# Reading a minibinder interface through its side chains

The target was a DUF1844 domain-containing protein from unclassified Acidobacteriota.

Target sequence: MSLLTSAMFQMGLAARPGEPPPPPDLVAAQETIDLLLVLQEKTKGNLTKEEEEILNGGLYELRMAFVELNRRMGRPVR

Starting binder sequence: SKLLRYLIRKLKADIKSMEAKLKELDEEEEEVEKSGDDSEEAVKAIRFPMPEIQKLLRLDGRMVEVLERELAEEEANS

Backbone model:
């Protein structure tokens, strides 16, 4: 499974058929996003335009979803 | 360099998993063609995921190539 897909599962944005969606794991999702950011930096200038669009677009969507999910969950009773 | 090796190893494992999935889908498509079962659900279940997996496979394969080049440069300059 790709890192892009893994982050979606970790944020509860995808689930396997026949399985209940697990609770979101923002710590794991942040770690996966951080790995993708490292990959983006280390491959900068070395991808075709199509490859860059897949990585950059996927990463953008994950980061937007993470911000929104973290906003909802980041306001817990403590 | 430990991070580069980890990322390369992770990407290669993800590539192998996606290649296995594409092979499974190709075999399922051949069986549908031979059997003459062209139900809309059977065809969609096979054809819908293949282009997305192929895009991710191309990206991950390219990133492995770039990271292996960077690792070789890092070791030669150390």
């Amino acid at each position: 499974m790709s890192l892009l897909t893994s982050a979606m599962f970790q944020m509860g944005l995808a689930a396997r058929p026949g399985e209940p969606p697990p609770p979101p794991d923002l710590v794991a999702a942040q770690e996966t996003i951080d790995l993708l950011l490292v990959l983006q930096e280390k491959t900068k200038g070395n991808l075709t335009k199509e490859e860059e669009e897949i990585l950059n677009g996927g990463l953008y969507e994950l980061r937007m979803a993470f911000v929104e999910l973290n906003r909802r969950m980041g306001r817990p009773v403590r | 360099s430990k991070l580069l090796r980890y990322l390369i190893r992770k990407l290669k494992a993800d590539i192998k998993s996606m290649e296995a999935k594409l092979k499974e889908l190709d075999e399922e498509e051949e069986e549908v063609e031979k059997s003459g079962d062209d139900s809309e659900e059977a065809v969609k279940a096979i054809r819908f995921p293949m282009p997305e997996i192929q895009k991710l496979l191309r990206l991950d394969g390219r990133m492995v190539e770039v990271l292996e080049r960077e690792l070789a440069e890092e070791e030669a300059n150390s």

Every structure and binding outcome described here was predicted by computer, and none was measured.

## The two binder helices

The starting binder served as the first baseline. The swap R58A shortened an arginine on its second helix that only grazed target E50 and E51. Computed binding went down. The alanine kept a faint contact with E51 alone, and the likely cost was the loss of a positive charge near two acidic side chains.

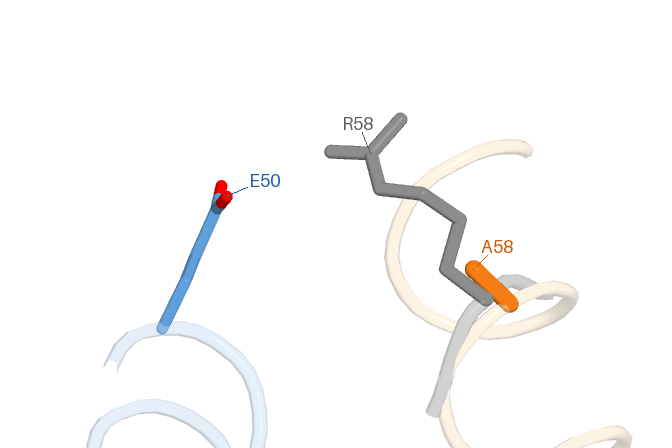
R58A beside target E50, with the old side chain in gray, the new one in orange and the target in blue. These views use one predicted model apiece and draw its polar contacts as dashes; the text goes by what most predictions agree on, which may be fewer bonds.

On helix 1, L7F replaced a leucine that rested against target L35 and L39. The modelled interaction became much weaker. No reliable bound arrangement emerged, so there were no new contacts to inspect. A rigid aromatic ring may have been too bulky for this hydrophobic patch.

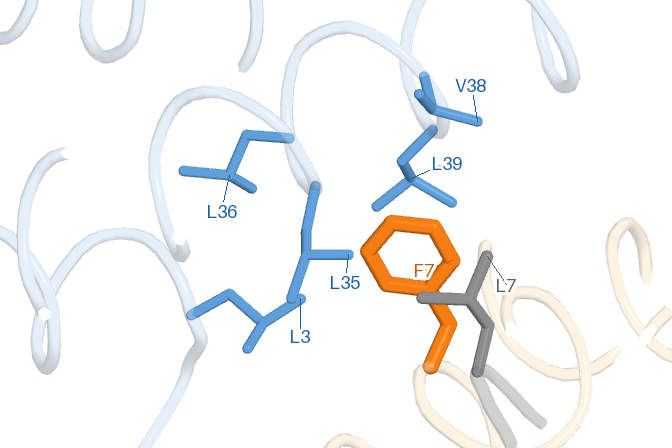
L7F among target L3, L35, L36, V38 and L39.

Farther along helix 1, M18Y changed a methionine that lay against target S2. Computed binding fell sharply, and the binder could not be placed with confidence. Methionine is slender and flexible, and tyrosine perhaps could not fit the same space beside the target's N-terminus.

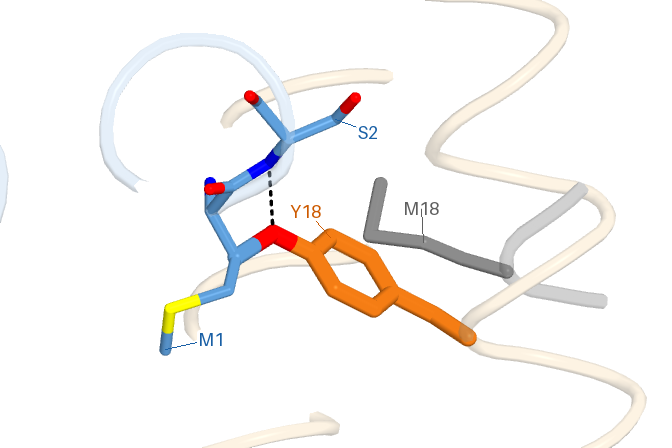
M18Y with target M1 and S2.

Y6G removed the helix 1 side chain that leaned on target L35. The modelled interface deteriorated badly, leaving no dependable structure of the complex. Glycine offers no side chain for packing and also tends to destabilize helices, so either effect could have been responsible.

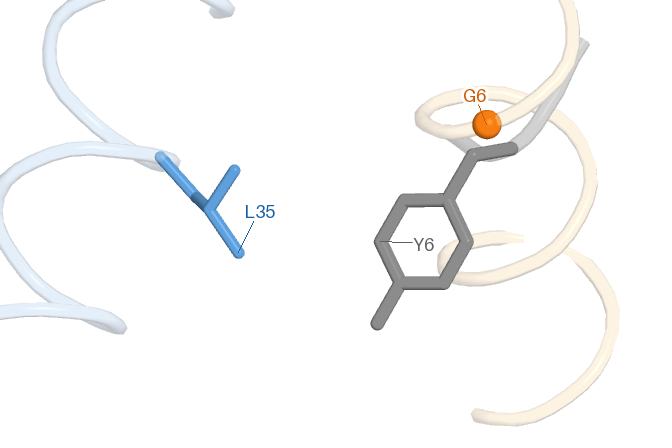
Y6G next to target L35.

R58A+E70D altered two helix 2 residues at the fringe of the interface: R58 brushed target E50 and E51, and E70 brushed target K42. The modelled interaction got weaker. A58 and D70 stayed in marginal contact with E51 and K42, respectively, and binder L59 gained packing against target L47. Since R58A had been unfavorable alone, it could have accounted for this result too.

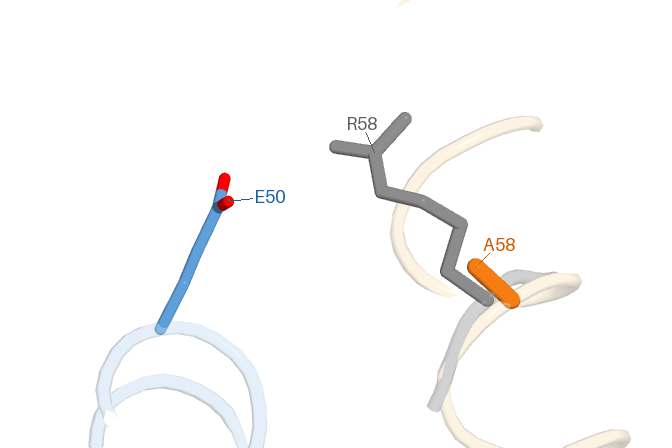
The R58A swap of this pair, shown with target E50.

M63L exchanged one hydrophobic residue for another on helix 2, where the methionine met target L39 and T43. Computed binding dropped steeply, and the binder's position became uncertain. Leucine is similar in size but branched and shorter in reach, which suggested that shape mattered here as well as hydrophobicity.

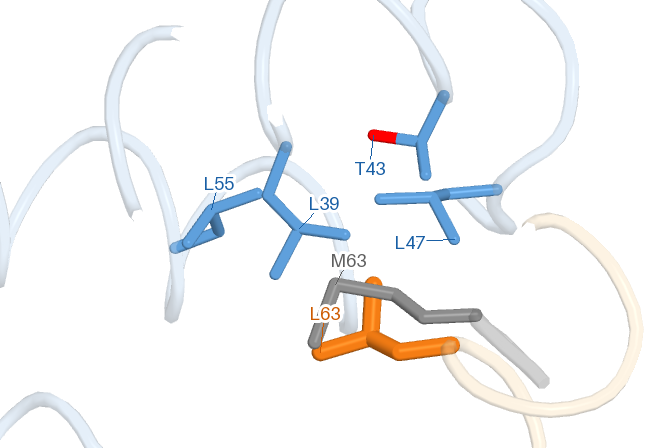
M63L among target L39, T43, L47 and L55.

## The polar margins

With the starting binder still the baseline, K21E reversed the charge of a helix 1 residue that had no consistent contact with the target. The modelled interaction became much stronger, and this design became the baseline. E21 made no lasting contact either, although binder M18 now also reached target M1. The contacts hardly explained so large a change. One possibility was a more favorable long-range interaction with the positive charge of target R16.

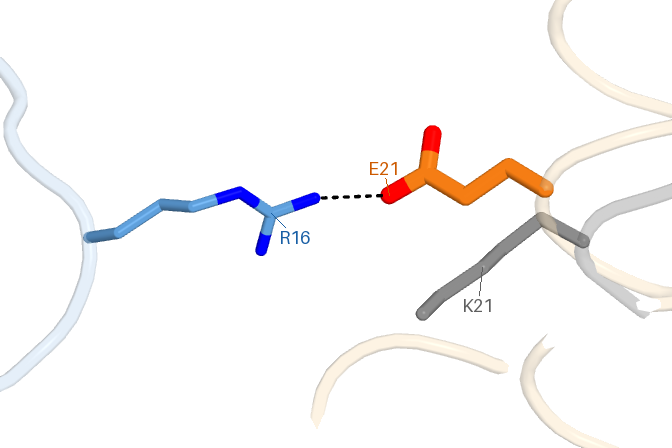
K21E with target R16.

Near the end of helix 2, R69K replaced an arginine that lightly touched target N46. Computed binding was essentially unchanged, and the swap was not kept. The lysine found no regular partner on the target, so the light contact had apparently contributed little.

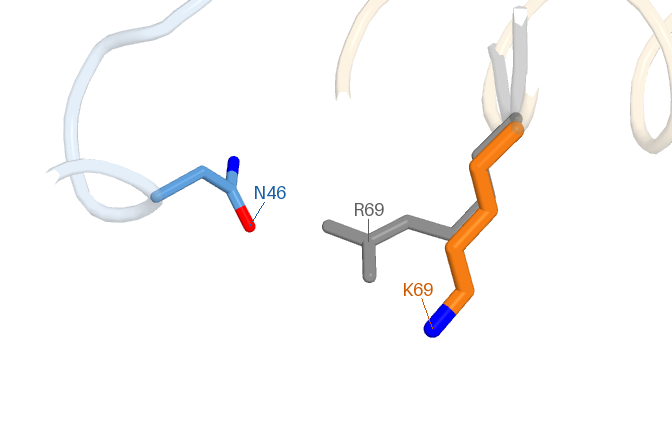
R69K near target N46.

V66N+E70Q changed two residues a turn apart on helix 2. V66 had nestled against target T43 and N46, while E70 had skimmed target K42. The modelled interface deteriorated. N66 held on to N46 but lost T43, and Q70 formed a hydrogen bond to the backbone of K42. Elsewhere, binder R58 lost the salt bridge it made to target E50 in this baseline, and binder R62 lost its hydrogen bond to the backbone of N46. The new bond seemingly did not offset these losses, though neither swap could be blamed individually.

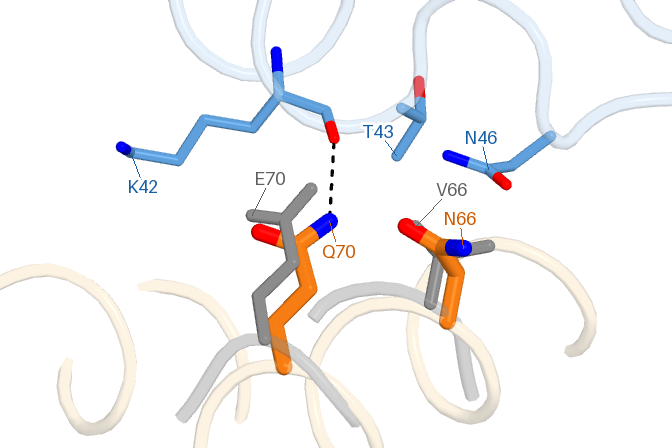
V66N+E70Q with target K42, T43 and N46.

## Around the target's N-terminus

L4T+D60Y involved both helices. Binder L4 on helix 1 had packed against target K42, and D60 on helix 2 had just reached target S2. Computed binding went far down. T4 barely met K42, whereas Y60 lay against S2 and hydrogen-bonded to the backbone of target L3 and L4. Binder D14 gained a bond to the backbone of target L3, and binder L59 met target L47. However, binder D14 and M18 both left target M1, and binder L56 left S2. The rearranged N-terminal contacts, the smaller side chain at binder position 4, or both may have outweighed the added bonds.

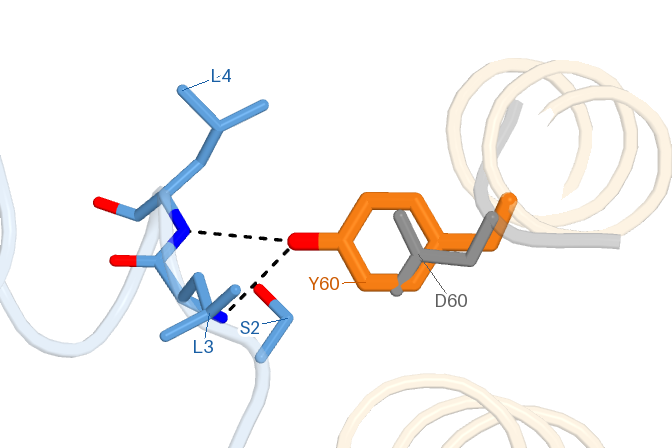
The D60Y swap of this pair, with target S2, L3 and L4.

D60H changed only that aspartate, with its glancing contact to target S2. The modelled interaction weakened greatly. H60 also scarcely touched S2, and binder L59 picked up target L47, but binder M18 lost target M1 and S2, and binder L56 lost S2. On this baseline, a ring at position 60 seemed to disturb the way other residues held the target's N-terminus.

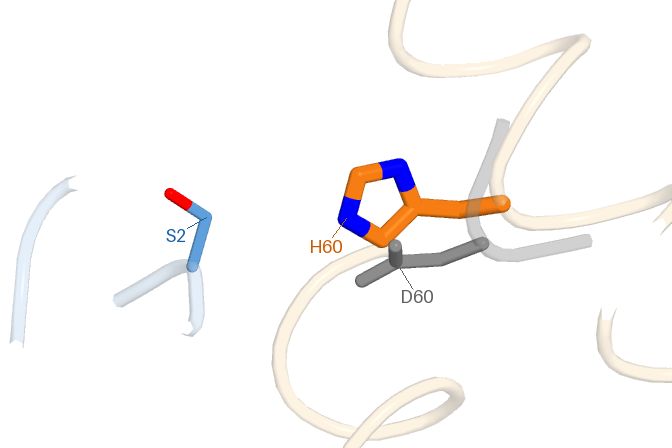
D60H beside target S2.

K10E reversed a charge on helix 1, at a lysine that lay along target L3. Computed binding declined. E10 had no stable contact, and binder M18 lost target M1. Lysine's long hydrocarbon stem can pack against a leucine, a job the shorter glutamate probably did less well.

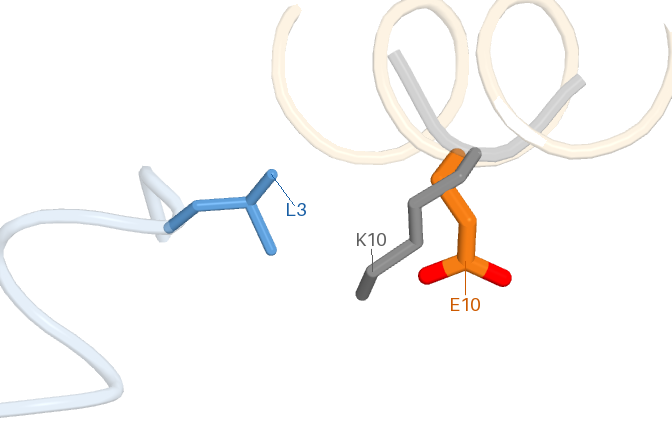
K10E with target L3.

S17W put a tryptophan on helix 1 where serine had hydrogen-bonded to the backbone of target M1. The result was a much weaker modelled interaction. W17 packed against target M1 and R16, but the hydrogen bond was gone, as was the contact between binder M18 and M1. A small polar group appeared to suit this exposed backbone better than a large ring.

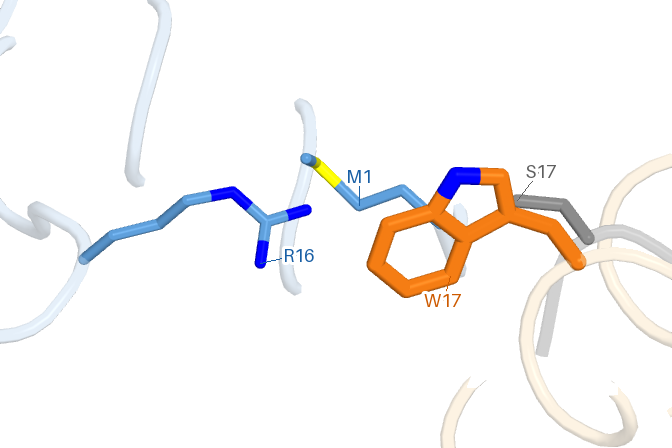
S17W with target M1 and R16.

L56H+R58A changed two helix 2 residues: L56 had sat against target S2, and R58 had formed a salt bridge with target E50. The modelled interface improved, and both swaps joined K21E in the baseline. H56 kept the packing against S2, added a hydrogen bond to it and reached target L4, while A58 made no persistent contact. Histidine's ability to both pack and hydrogen-bond offered a plausible explanation, given that R58A had hurt the starting binder. Still, L56H was never tried alone, so the gain belonged to the pair.

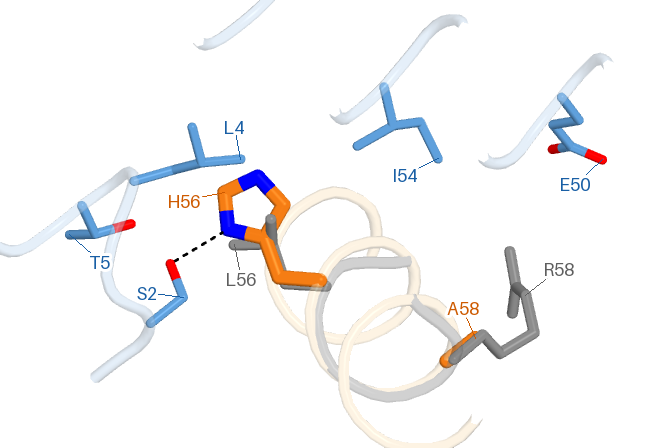
L56H+R58A with target S2, L4, T5, E50 and I54.

## The target's helical face and the flanking contacts

E70D shortened a helix 2 glutamate that, in the new baseline, packed against target K42. Computed binding held about level, and the baseline stayed as it was. D70 only grazed K42, and binder K10 lost its contact with target L3. Neither contact appeared essential in this setting.

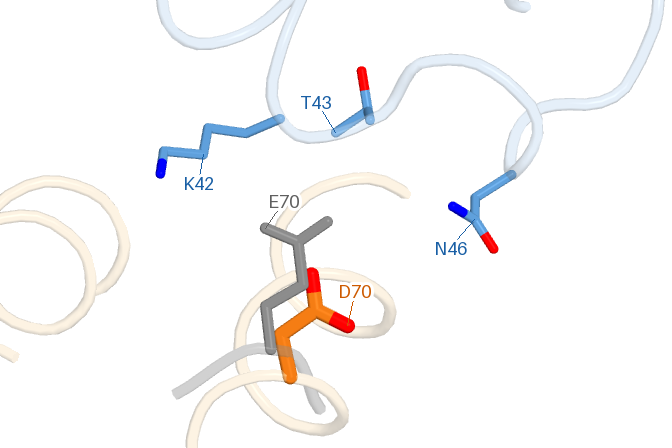
E70D with target K42, T43 and N46.

Near the start of helix 1, L3M replaced a binder leucine in faint contact with target V38. The modelled interaction was about as strong as before, and the swap was not carried forward. M3 settled more closely against V38, but extra packing at this edge seemed to add little.

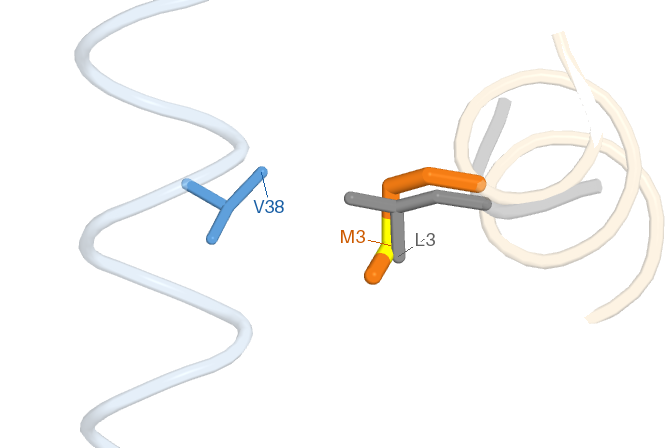
Binder swap L3M beside target V38.

K55G+D60H altered helix 2 where K55 rested on target I54 and D60 brushed target S2. Computed binding showed no clear change, so the baseline was retained. G55 hardly reached I54, while H60 packed against target S2 and L3 and hydrogen-bonded to the backbone of that leucine. Binder E70 gained a salt bridge to target K42, and binder R62 lost its bond to the backbone of target N46. D60H had been very costly earlier, so its effect appeared to depend on its surroundings, which now included H56, A58 and G55. Gains and losses may also have cancelled.

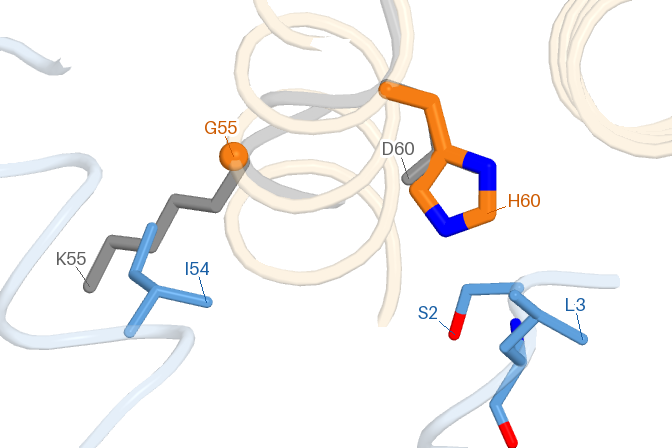
K55G+D60H with target S2, L3 and I54.

L7W+E70Q replaced the helix 1 leucine lying against target L39 and the helix 2 glutamate lying against target K42. The modelled interface deteriorated severely, and no trustworthy placement of the binder remained. Neither swap was isolated, but the resemblance to L7F made crowding by an aromatic ring at position 7 a reasonable suspicion.

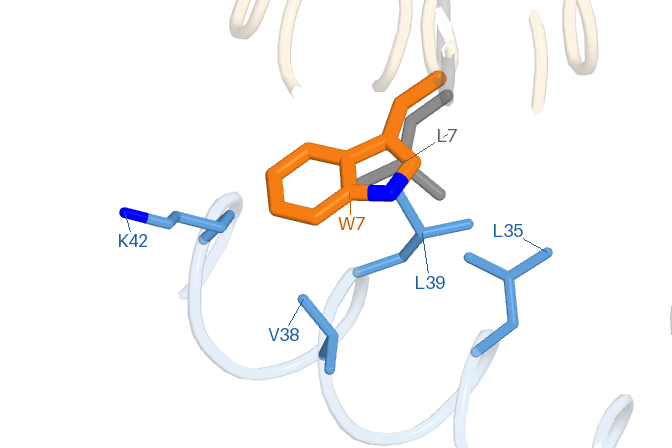
The L7W swap of this pair, among target L35, V38, L39 and K42.

M18F+E70D changed the helix 1 methionine that contacted target M1 and S2, together with the glutamate against target K42. Computed binding went down by a wide margin. F18 kept only S2, and D70 barely met K42. Binder D14 shifted from M1 to S2, binder H56 lost both its packing and its hydrogen bond with S2 while gaining target I54, and binder R62 added packing against target N46. Because E70D alone had made little difference, M18F was the likelier cause. As with M18Y, a ring seemed to fit poorly here.

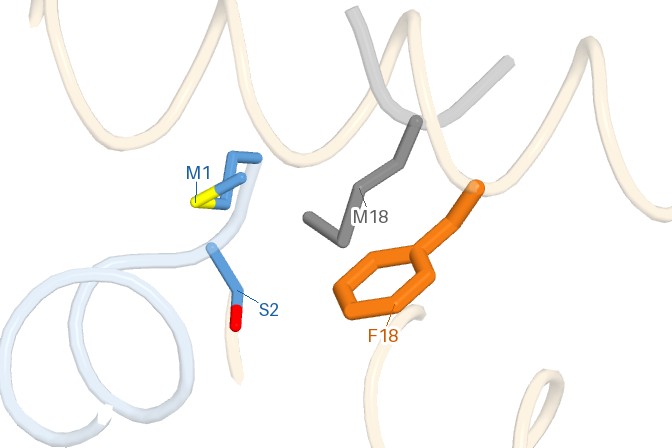
The M18F swap of this pair, with target M1 and S2.

## The whole interface

The best design overall was K21E+L56H+R58A. Its computed binding was far stronger than that of the starting binder, and its interface was predicted with confidence.

Final binder sequence: SKLLRYLIRKLKADIKSMEAELKELDEEEEEVEKSGDDSEEAVKAIRFPMPEIQKHLALDGRMVEVLERELAEEEANS

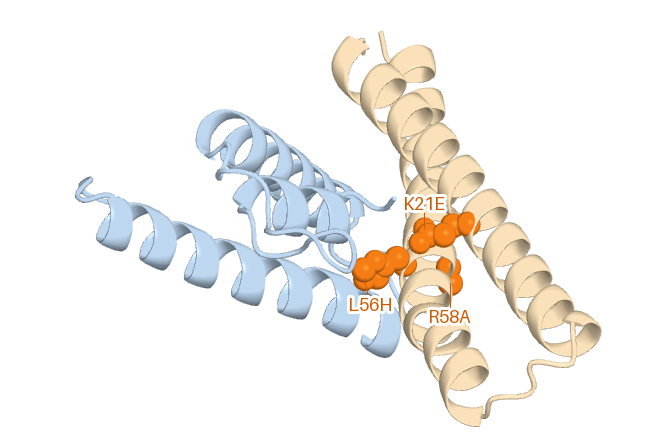
The whole final complex, with the target in pale blue, the binder in pale orange and the side chains that differ from the start as orange spheres.

Against the target's helices, the predictions favored hydrophobic side chains of the appropriate shape. Binder L7, L11 and M63 gathered around target L39, binder Y6 covered target L35, and binder L59 met target E51, I54 and L55. Binder L4 and L67 packed against target K42, and binder V66 against target T43 and N46. Beside them, binder R62 formed a salt bridge with target E51 and a hydrogen bond to the backbone of N46. L11, L59, R62 and L67 were never swapped, so their importance was inferred from contacts alone.

At the target's N-terminus, the predictions favored a binder with lysine at 10, a small hydrogen-bonding serine at 17, a flexible methionine at 18, and histidine at 56 in combination with alanine at 58. They also strongly favored glutamate over lysine at 21, despite its lack of direct contact. Binder positions 3, 69 and 70 tolerated conservative swaps.

The predictions argued against aromatic rings at binder positions 7, 17 and 18, glycine at 6, glutamate at 10 and leucine at 63. A ring at 60 was tolerated only in a design with altered neighbors. Above all, they favored preserving the fit around target L39 and the contacts with target M1 and S2, since new contacts elsewhere often failed to make up for disturbing the existing ones.